User: What is the target, and where does the binder sit on it?

Reply: It is a bacterial mannose-6-phosphate isomerase. The site spans several strands, loops rich in acidic residues, and a helix bearing both positive and negative charges.

User: Here are the starting sequences.

Target: MSDDYTTGKDRGKQPFVVNIEDASVENSHYRRTLWTGEHLQLTVMSIDVGDDVGLEVHPDNDQFLRVEQGAGRTEMGPAEDDLNFVREVKDDDVIMVPAGTWHNVVNTGDTPLKLYALYGPPDHEPGTVHPAHKDAEKDPNED

Minibinder, 69 residues: MSIREEIARLMRELREAVERGDFVRAYRLVRRLDKLIARIDDEEAYEALKRVGRELFAAYGEWLARRLQ

Predicted complex (target, then binder):
């Protein structure tokens, strides 16, 4: 039985159970945190056709992403201009990103790419909601 | 130059970067365009950028496939 994940409220610091496929597939926001604790943060993402997560690097976080629906490509490497690890990804694939690794995930399909991610430690402010990619670019709490 | 005029200019540069296979520059241009479009909340420009994004990702994918051979 899933707890309520539809209200935009981050449920962190409390026990929490969710069907992550339902939460991921039903999510229409570019990014939304679901649960933020001391050491882990759970988010869901929906990436429009022609869009991406965005090339970036997290010096202090490992990141786990899992594709719940759609098709994409992950691109990783030691530098912005040296993305030398490239893989196609689809339903049920996991993408592991070590701290300090430049990375992107691009939507290569013709439907929204549905993902969930774990950051260790947390990366985003608890309760962050970005309805579209442009809203992430406006957020003063995002780099 | 207005923000809309700057967006149009950068979109042209993005298409040119994709055509010549300058993917590092293409990704930088997409990021800059995301920020400018967000400033004025321009839905049409956002949709136009997504269309070019599809072309970029396809071209980059083809380039990567050839490089790996």
């Amino acid at each position: 039985m899933s707890d309520d994940y539809t209200t935009g409220k981050d449920r962190g610091k409390q026990p929490f159970v969710v069907n992550i496929e339902d939460a991921s597939v039903e999510n229409s926001h570019y990014r939304r945190t679901l649960w933020t604790g001391e050491h882990l943060q759970l988010t869901v993402m929906s990436i429009d056709v022609g869009d991406d997560v965005g090339l970036e690097v997290h010096p202090d976080n490992d990141q786990f992403l899992r594709v719940e629906q759609g098709a994409g490509r992950t691109e990783m490497g030691p530098a912005e201009d040296d993305l030398n690890f490239v893989r196609e990804v689809k339903d049920d694939d996991v993408i592991m990103v070590p701290a300090g690794t430049w990375h992107n995930v691009v939507n290569t399909g013709d439907t929204p790419l549905k993902l969930y991610a774990l950051y260790g430690p947390p990366d985003h402010e608890p309760g962050t909601v970005h309805p579209a990619h442009k809203d992430a670019e406006k957020d003063p709490n995002e780099d | 130059m207005s923000i809309r005029e700057e967006i149009a200019r950068l979109m042209r540069e993005l298409r040119e970067a994709v055509e010549r296979g300058d993917f590092v520059r293409a990704y930088r241009l997409v990021r800059r365009l995301d920020k400018l479009i967000a400033r004025i909340d321009d839905e049409e420009a956002y949709e136009a950028l997504k269309r070019v994004g599809r072309e970029l990702f396809a071209a980059y994918g083809e380039w990567l496939a050839r490089r790996l051979q």

How do they meet?

Reply: Every structure and binding outcome here comes from a prediction model, not from measurement. The binder's second helix runs past target Leu55, Glu80, Lys134 and Glu137, while its third lies along the Asp48 to Asp52 loop and nearby strands. Each step mutates the binder and is compared with the baseline, the best design so far.

User: What happens with alanine in place of Tyr27 and valine in place of Arg31?

Reply: The pair is predicted to diminish binding sharply. In the starting design's second helix, Tyr27 rests against target Leu55 and hydrogen-bonds to Glu75, while Arg31 bonds to the Leu55 backbone. Neither small replacement can offer those bonds, and the variant has no reliable placement on the target.

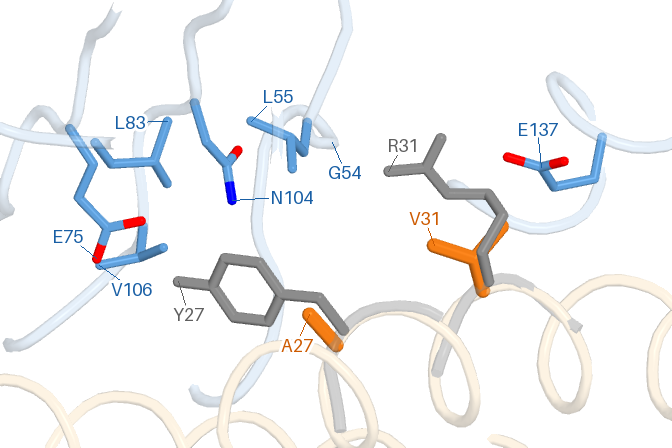
Alanine and valine in place of Tyr27 and Arg31, overlaid on the earlier pose near target Leu55 and Glu75, with old side chains gray, new ones orange and target residues blue. Here and below, any dashes link polar atoms that lie close in one sampled model; the description keeps to bonds found in a majority of the models.

User: And histidine in place of Val24, with tryptophan in place of Glu43?

Reply: Computed binding goes far down. Val24 sits against target Asp81, and Glu43, in the third helix, only grazes target Lys134. Larger rings may crowd these spots, but the variant's position is too uncertain to tell.

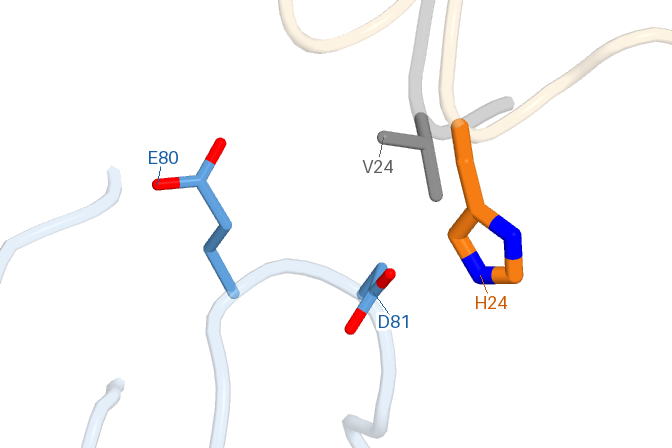
Histidine in place of Val24, with target Glu80 and Asp81.

User: What about arginine in place of Tyr27 and lysine in place of Glu43?

Reply: This is computed to be strongly unfavorable, again without a dependable pose. Arginine might seem suited to target Glu75, but it gives up the ring lying on Leu55. Lys43 could also repel target Lys134. The starting design remains the baseline.

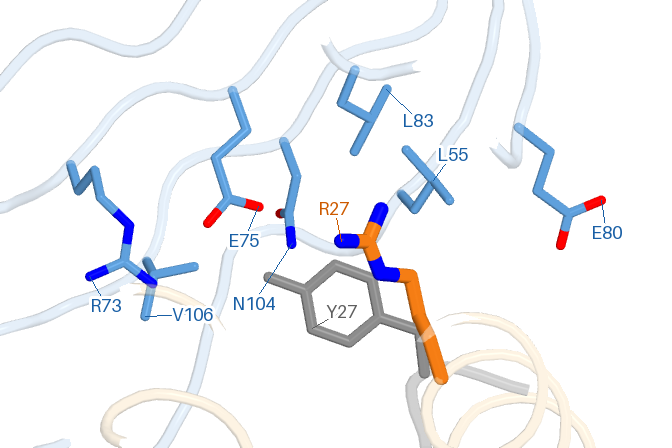
Arginine in place of Tyr27, with target Leu55, Glu75 and Glu80.

User: Next, arginine in place of Asp34 and valine in place of Ala45?

Reply: Computed binding goes up, and both mutations are kept. Asp34, in the second helix, was close to the like charge of target Glu137. Arg34 forms salt bridges with target Asp51 and Asp52 and hydrogen-bonds to His133. Position 45 makes no lasting contact, so pairing with those acids is the likelier cause.

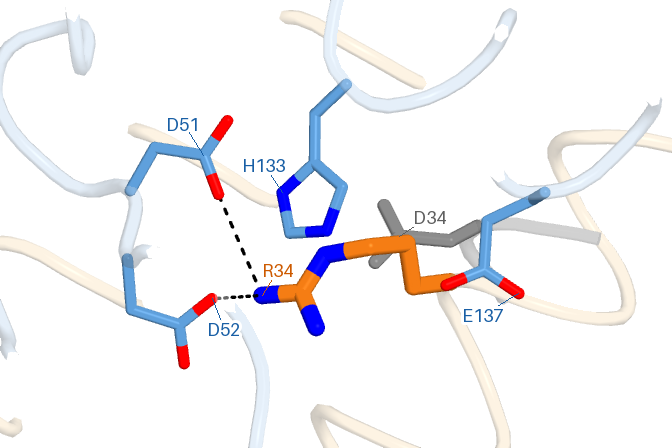
Arginine in place of Asp34, with target Asp51, Asp52, His133 and Glu137.

User: How about alanine in place of Tyr46 and glycine in place of Arg54?

Reply: They are predicted to diminish binding, so the baseline stands. In the third helix, Tyr46 bonded to the backbone of target His133 and Lys134, while Arg54 lay against target Val49 and paired with Asp110. The short replacements lose all of that, and glycine may also loosen the helix.

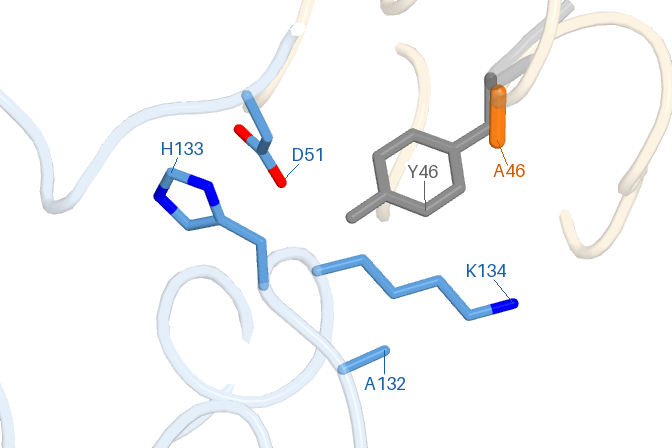
Alanine in place of Tyr46, with target His133 and Lys134.

User: What do alanine in place of Val52 and phenylalanine in place of Leu56 do?

Reply: They are predicted to boost binding and join the baseline. Neither third-helix position touches the target consistently, before or after, so direct contacts don't explain it. Altered packing within the binder may help: Tyr27 regains target Leu55, lost with the previous accepted step, and bonds to Asn104, although Arg34 and Tyr46 lose hydrogen bonds.

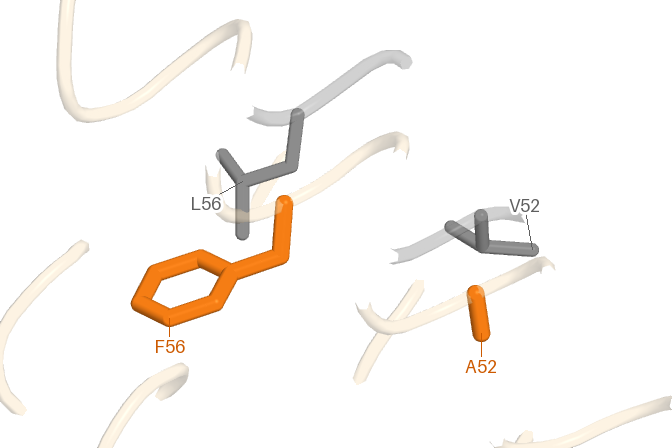
Alanine in place of Val52 and phenylalanine in place of Leu56, with no target residue near enough to draw.

User: And leucine in place of Tyr60, with glutamate in place of Arg67?

Reply: Computed binding goes down, and both are dropped. Tyr60, late in the third helix, leaned on target Glu75 and Leu83, whereas leucine only brushes Arg73 and Glu75. Position 67 has no regular partner, though its charge reversal could matter near so acidic a surface.

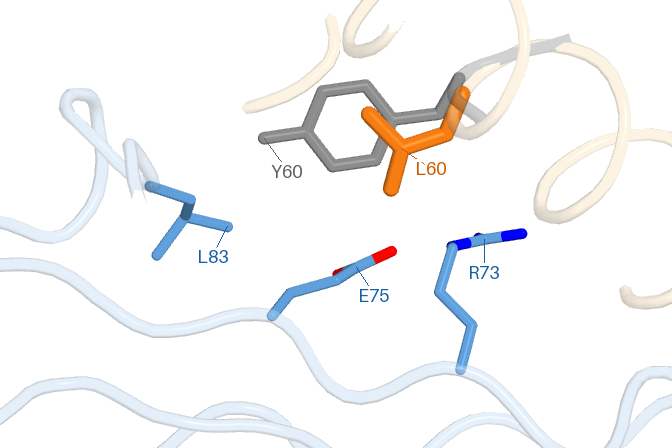
Leucine in place of Tyr60, with target Arg73, Glu75 and Leu83.

User: What about glutamate in place of Tyr46 and histidine in place of Tyr60?

Reply: This step is computed to be favorable and becomes the baseline. Tyr46 simply rested on target Lys134, while Glu46 forms a salt bridge with it, a plausible source of the gain. His60 meets target Glu75 and Leu83 more lightly than tyrosine did, so close packing there seems dispensable.

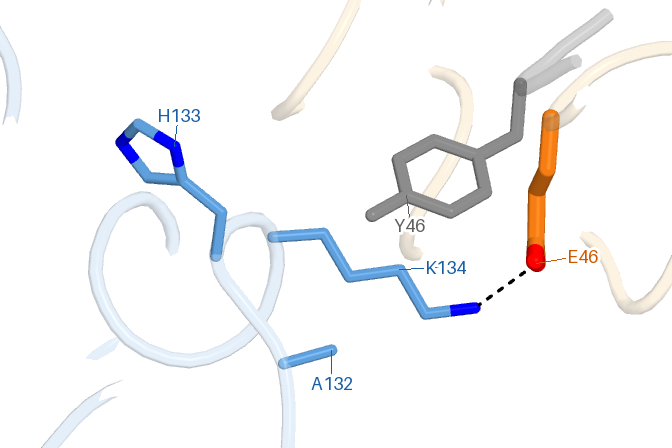
Glutamate in place of Tyr46, with target Ala132, His133 and Lys134.

User: Now aspartate in place of Arg34 and lysine in place of Gly53?

Reply: Together they are predicted to boost binding, and both carry forward. Position 34 loses its salt bridges to target Asp51 and Asp52 and again faces like charges. But Lys53 takes over both bridges from the third helix, where glycine hardly reached the target. Those acids apparently welcome a positive partner from either helix.

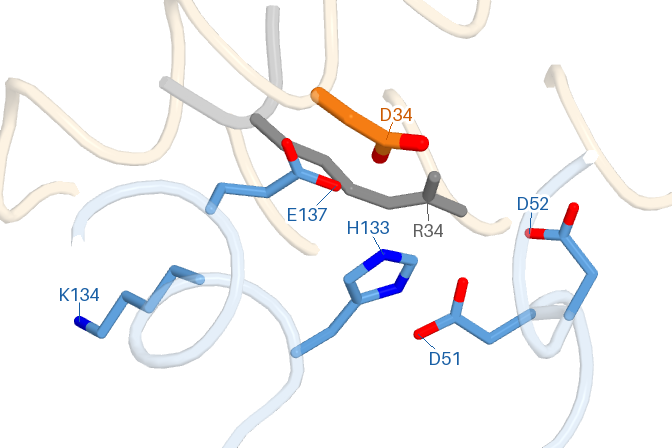
Aspartate in place of Arg34, with target Asp51, Asp52 and Glu137.

User: How do glutamine in place of Tyr27 and tyrosine in place of His60 fare?

Reply: Computed binding falls, leaving the baseline unchanged. Tyr27 lay against target Leu55 and Leu83 and bonded to Glu75 and Asn104. Glutamine keeps only Leu55, perhaps because it is too short. Tyr60 settles against target Leu83, but that does not rescue the pair.

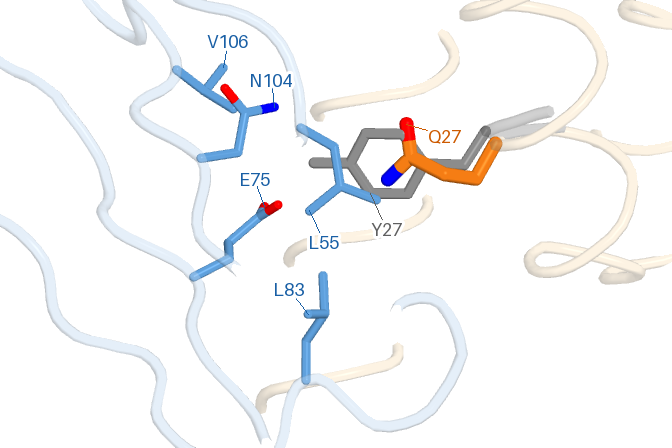
Glutamine in place of Tyr27, with target Leu55, Glu75, Leu83 and Asn104.

User: And phenylalanine in place of Tyr27, with valine in place of Glu46?

Reply: They are computed to be unfavorable and are set aside. Phenylalanine still meets target Leu55 but loses Leu83 and, lacking a hydroxyl, both hydrogen bonds. Valine gives up the salt bridge to target Lys134. Either loss could be responsible.

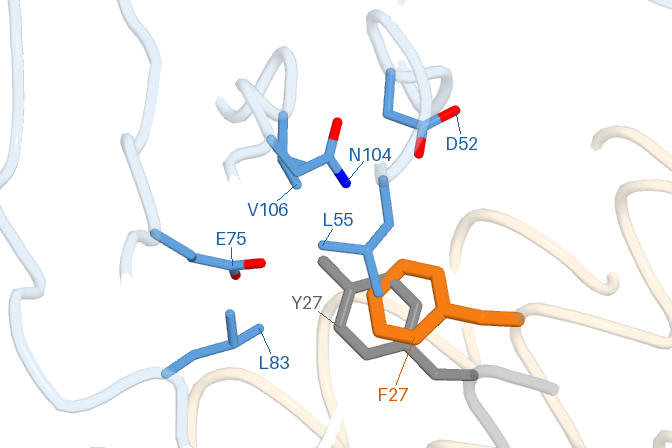
Phenylalanine in place of Tyr27, with target Leu55, Glu75 and Asn104.

User: What of methionine in place of Lys50 and asparagine in place of Lys53?

Reply: These are predicted to diminish binding, so both lysines stay. Lys50 paired with target Asp48, and Lys53 with Asp51 and Asp52. Methionine finds no stable partner and asparagine just skims target Gly50, which suggests this loop needs positive charge opposite it.

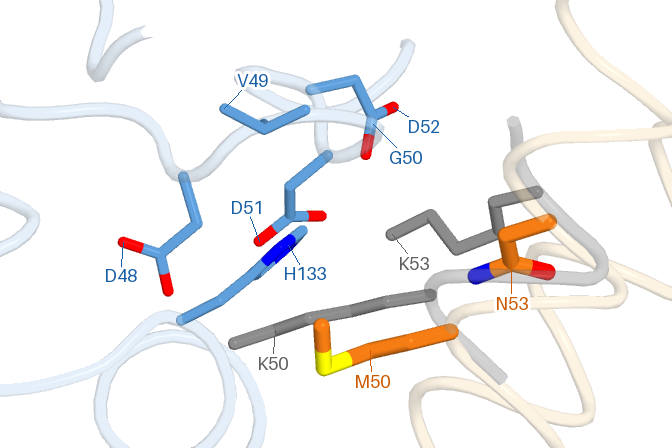
Methionine in place of Lys50 and asparagine in place of Lys53, with target Asp48, Asp51 and Asp52.

User: Then alanine in place of Asp34 and methionine in place of His60?

Reply: Computed binding drops steeply, and neither is kept. Alanine removes the repulsion from target Asp51, Asp52 and Glu137, and methionine touches Glu75 and Leu83 as lightly as histidine did, so these contacts don't explain the fall. Indirect effects might, since Lys50 loses target Asp48 and Arg54 loses Val49.

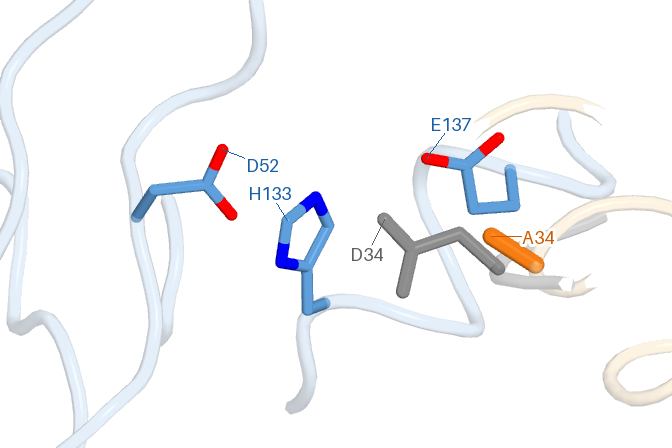
Alanine in place of Asp34, with target Asp52, His133 and Glu137.

User: What about glutamate in place of Lys35 and tyrosine in place of Glu46?

Reply: The combination is computed to be favorable and makes a new baseline. Position 35, in the second helix, loses its salt bridge to target Glu137. Tyr46 trades the Lys134 bridge for packing on target Ala132 and Lys134 and a bond to the His133 backbone. Binder Glu43 now pairs with Lys134 while Asp41 lets go, so the tyrosine may add contact without leaving that charge unpaired.

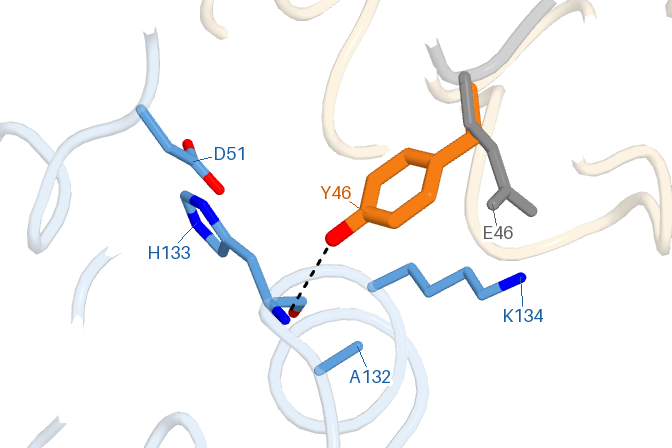
Tyrosine in place of Glu46, with target Ala132, His133 and Lys134.

User: And tryptophan in place of Tyr27, with glutamine in place of Arg54?

Reply: They are predicted to diminish binding greatly and are discarded. Tryptophan retains only target Leu55 from the tyrosine's partners. Glutamine keeps target Gly50 but loses Val49 and the arginine's bond to the Gly109 backbone. Binder Arg28 also parts from target Glu80, hinting at a wider disturbance.

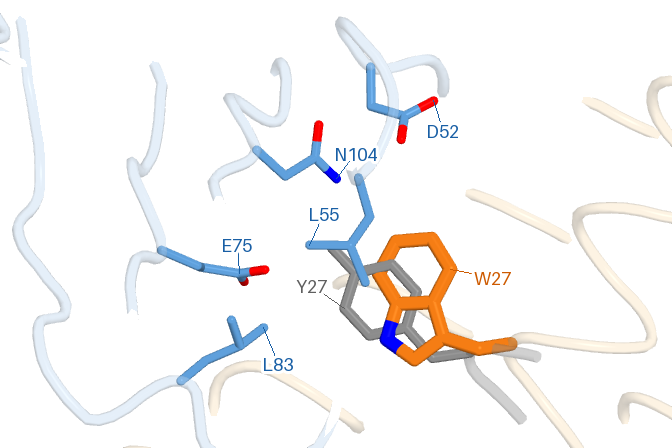
Tryptophan in place of Tyr27, with target Leu55, Glu75, Leu83 and Asn104.

User: What about phenylalanine in place of Tyr27 and leucine in place of Ala38?

Reply: Computed binding goes down a long way, and the baseline holds. Phenylalanine again loses the bonds to target Glu75 and Asn104. Ala38, in the second helix, nestled against target Lys134, Glu137 and Lys138; leucine loses Glu137, and binder Arg31 leaves target Leu55 and Glu80. The extra bulk may push the helix away.

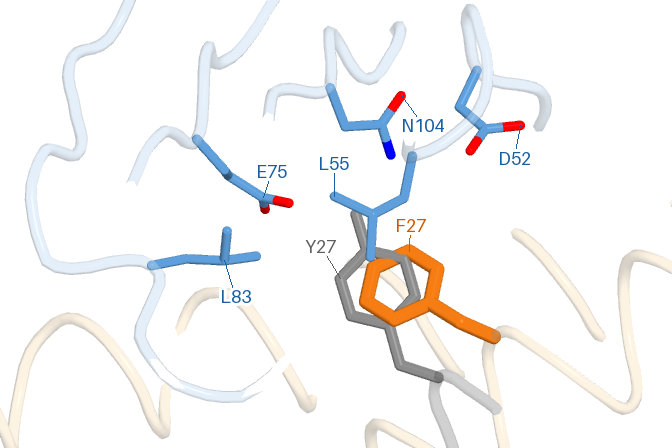
Phenylalanine in place of Tyr27, with target Asp52, Leu55, Glu75 and Asn104.

User: Which design is best overall?

Reply: The baseline that gained Glu35 and regained Tyr46: MSIREEIARLMRELREAVERGDFVRAYRLVRRLDELIARIDDEEVYEALKRAKREFFAAHGEWLARRLQ

Its predicted binding is far better than the start's, and its interface is modelled with confidence. It differs by Glu35, Val45, Ala52, Lys53, Phe56 and His60.

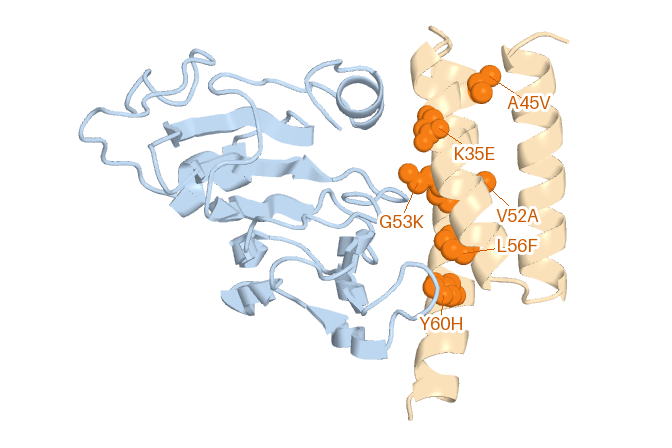
The final complex, with the target pale blue, the binder pale orange and side chains that differ from the start as orange spheres.

User: So what does this target want from a binder?

Reply: Mutations came in pairs, so individual roles are inferred. The predictions favor tyrosine at binder position 27, with a ring for target Leu55 and Leu83 and a hydroxyl for Glu75 and Asn104. Every variant replacing it fared worse.

They also favor long, positive side chains opposite the acidic loops: binder Lys50 and Lys53 for target Asp48, Asp51 and Asp52, Arg28 and Arg31 for Glu80, and Arg54 along Val49 and Gly50. Target Lys134 suits tyrosine or glutamate at binder position 46, with an acid nearby. Binder Phe57, Leu64 and Leu68 cover the strands around target Val86 and Val106, though they were never varied.

The predictions lean toward a small residue at binder position 38 and histidine at 60. They argue against shortening 46 or 54, neutralizing the loop-facing lysines, and adding bulk at 24 or 43. They also caution against assuming that removing a like charge must help, since the best design keeps Asp34 beside three target acids.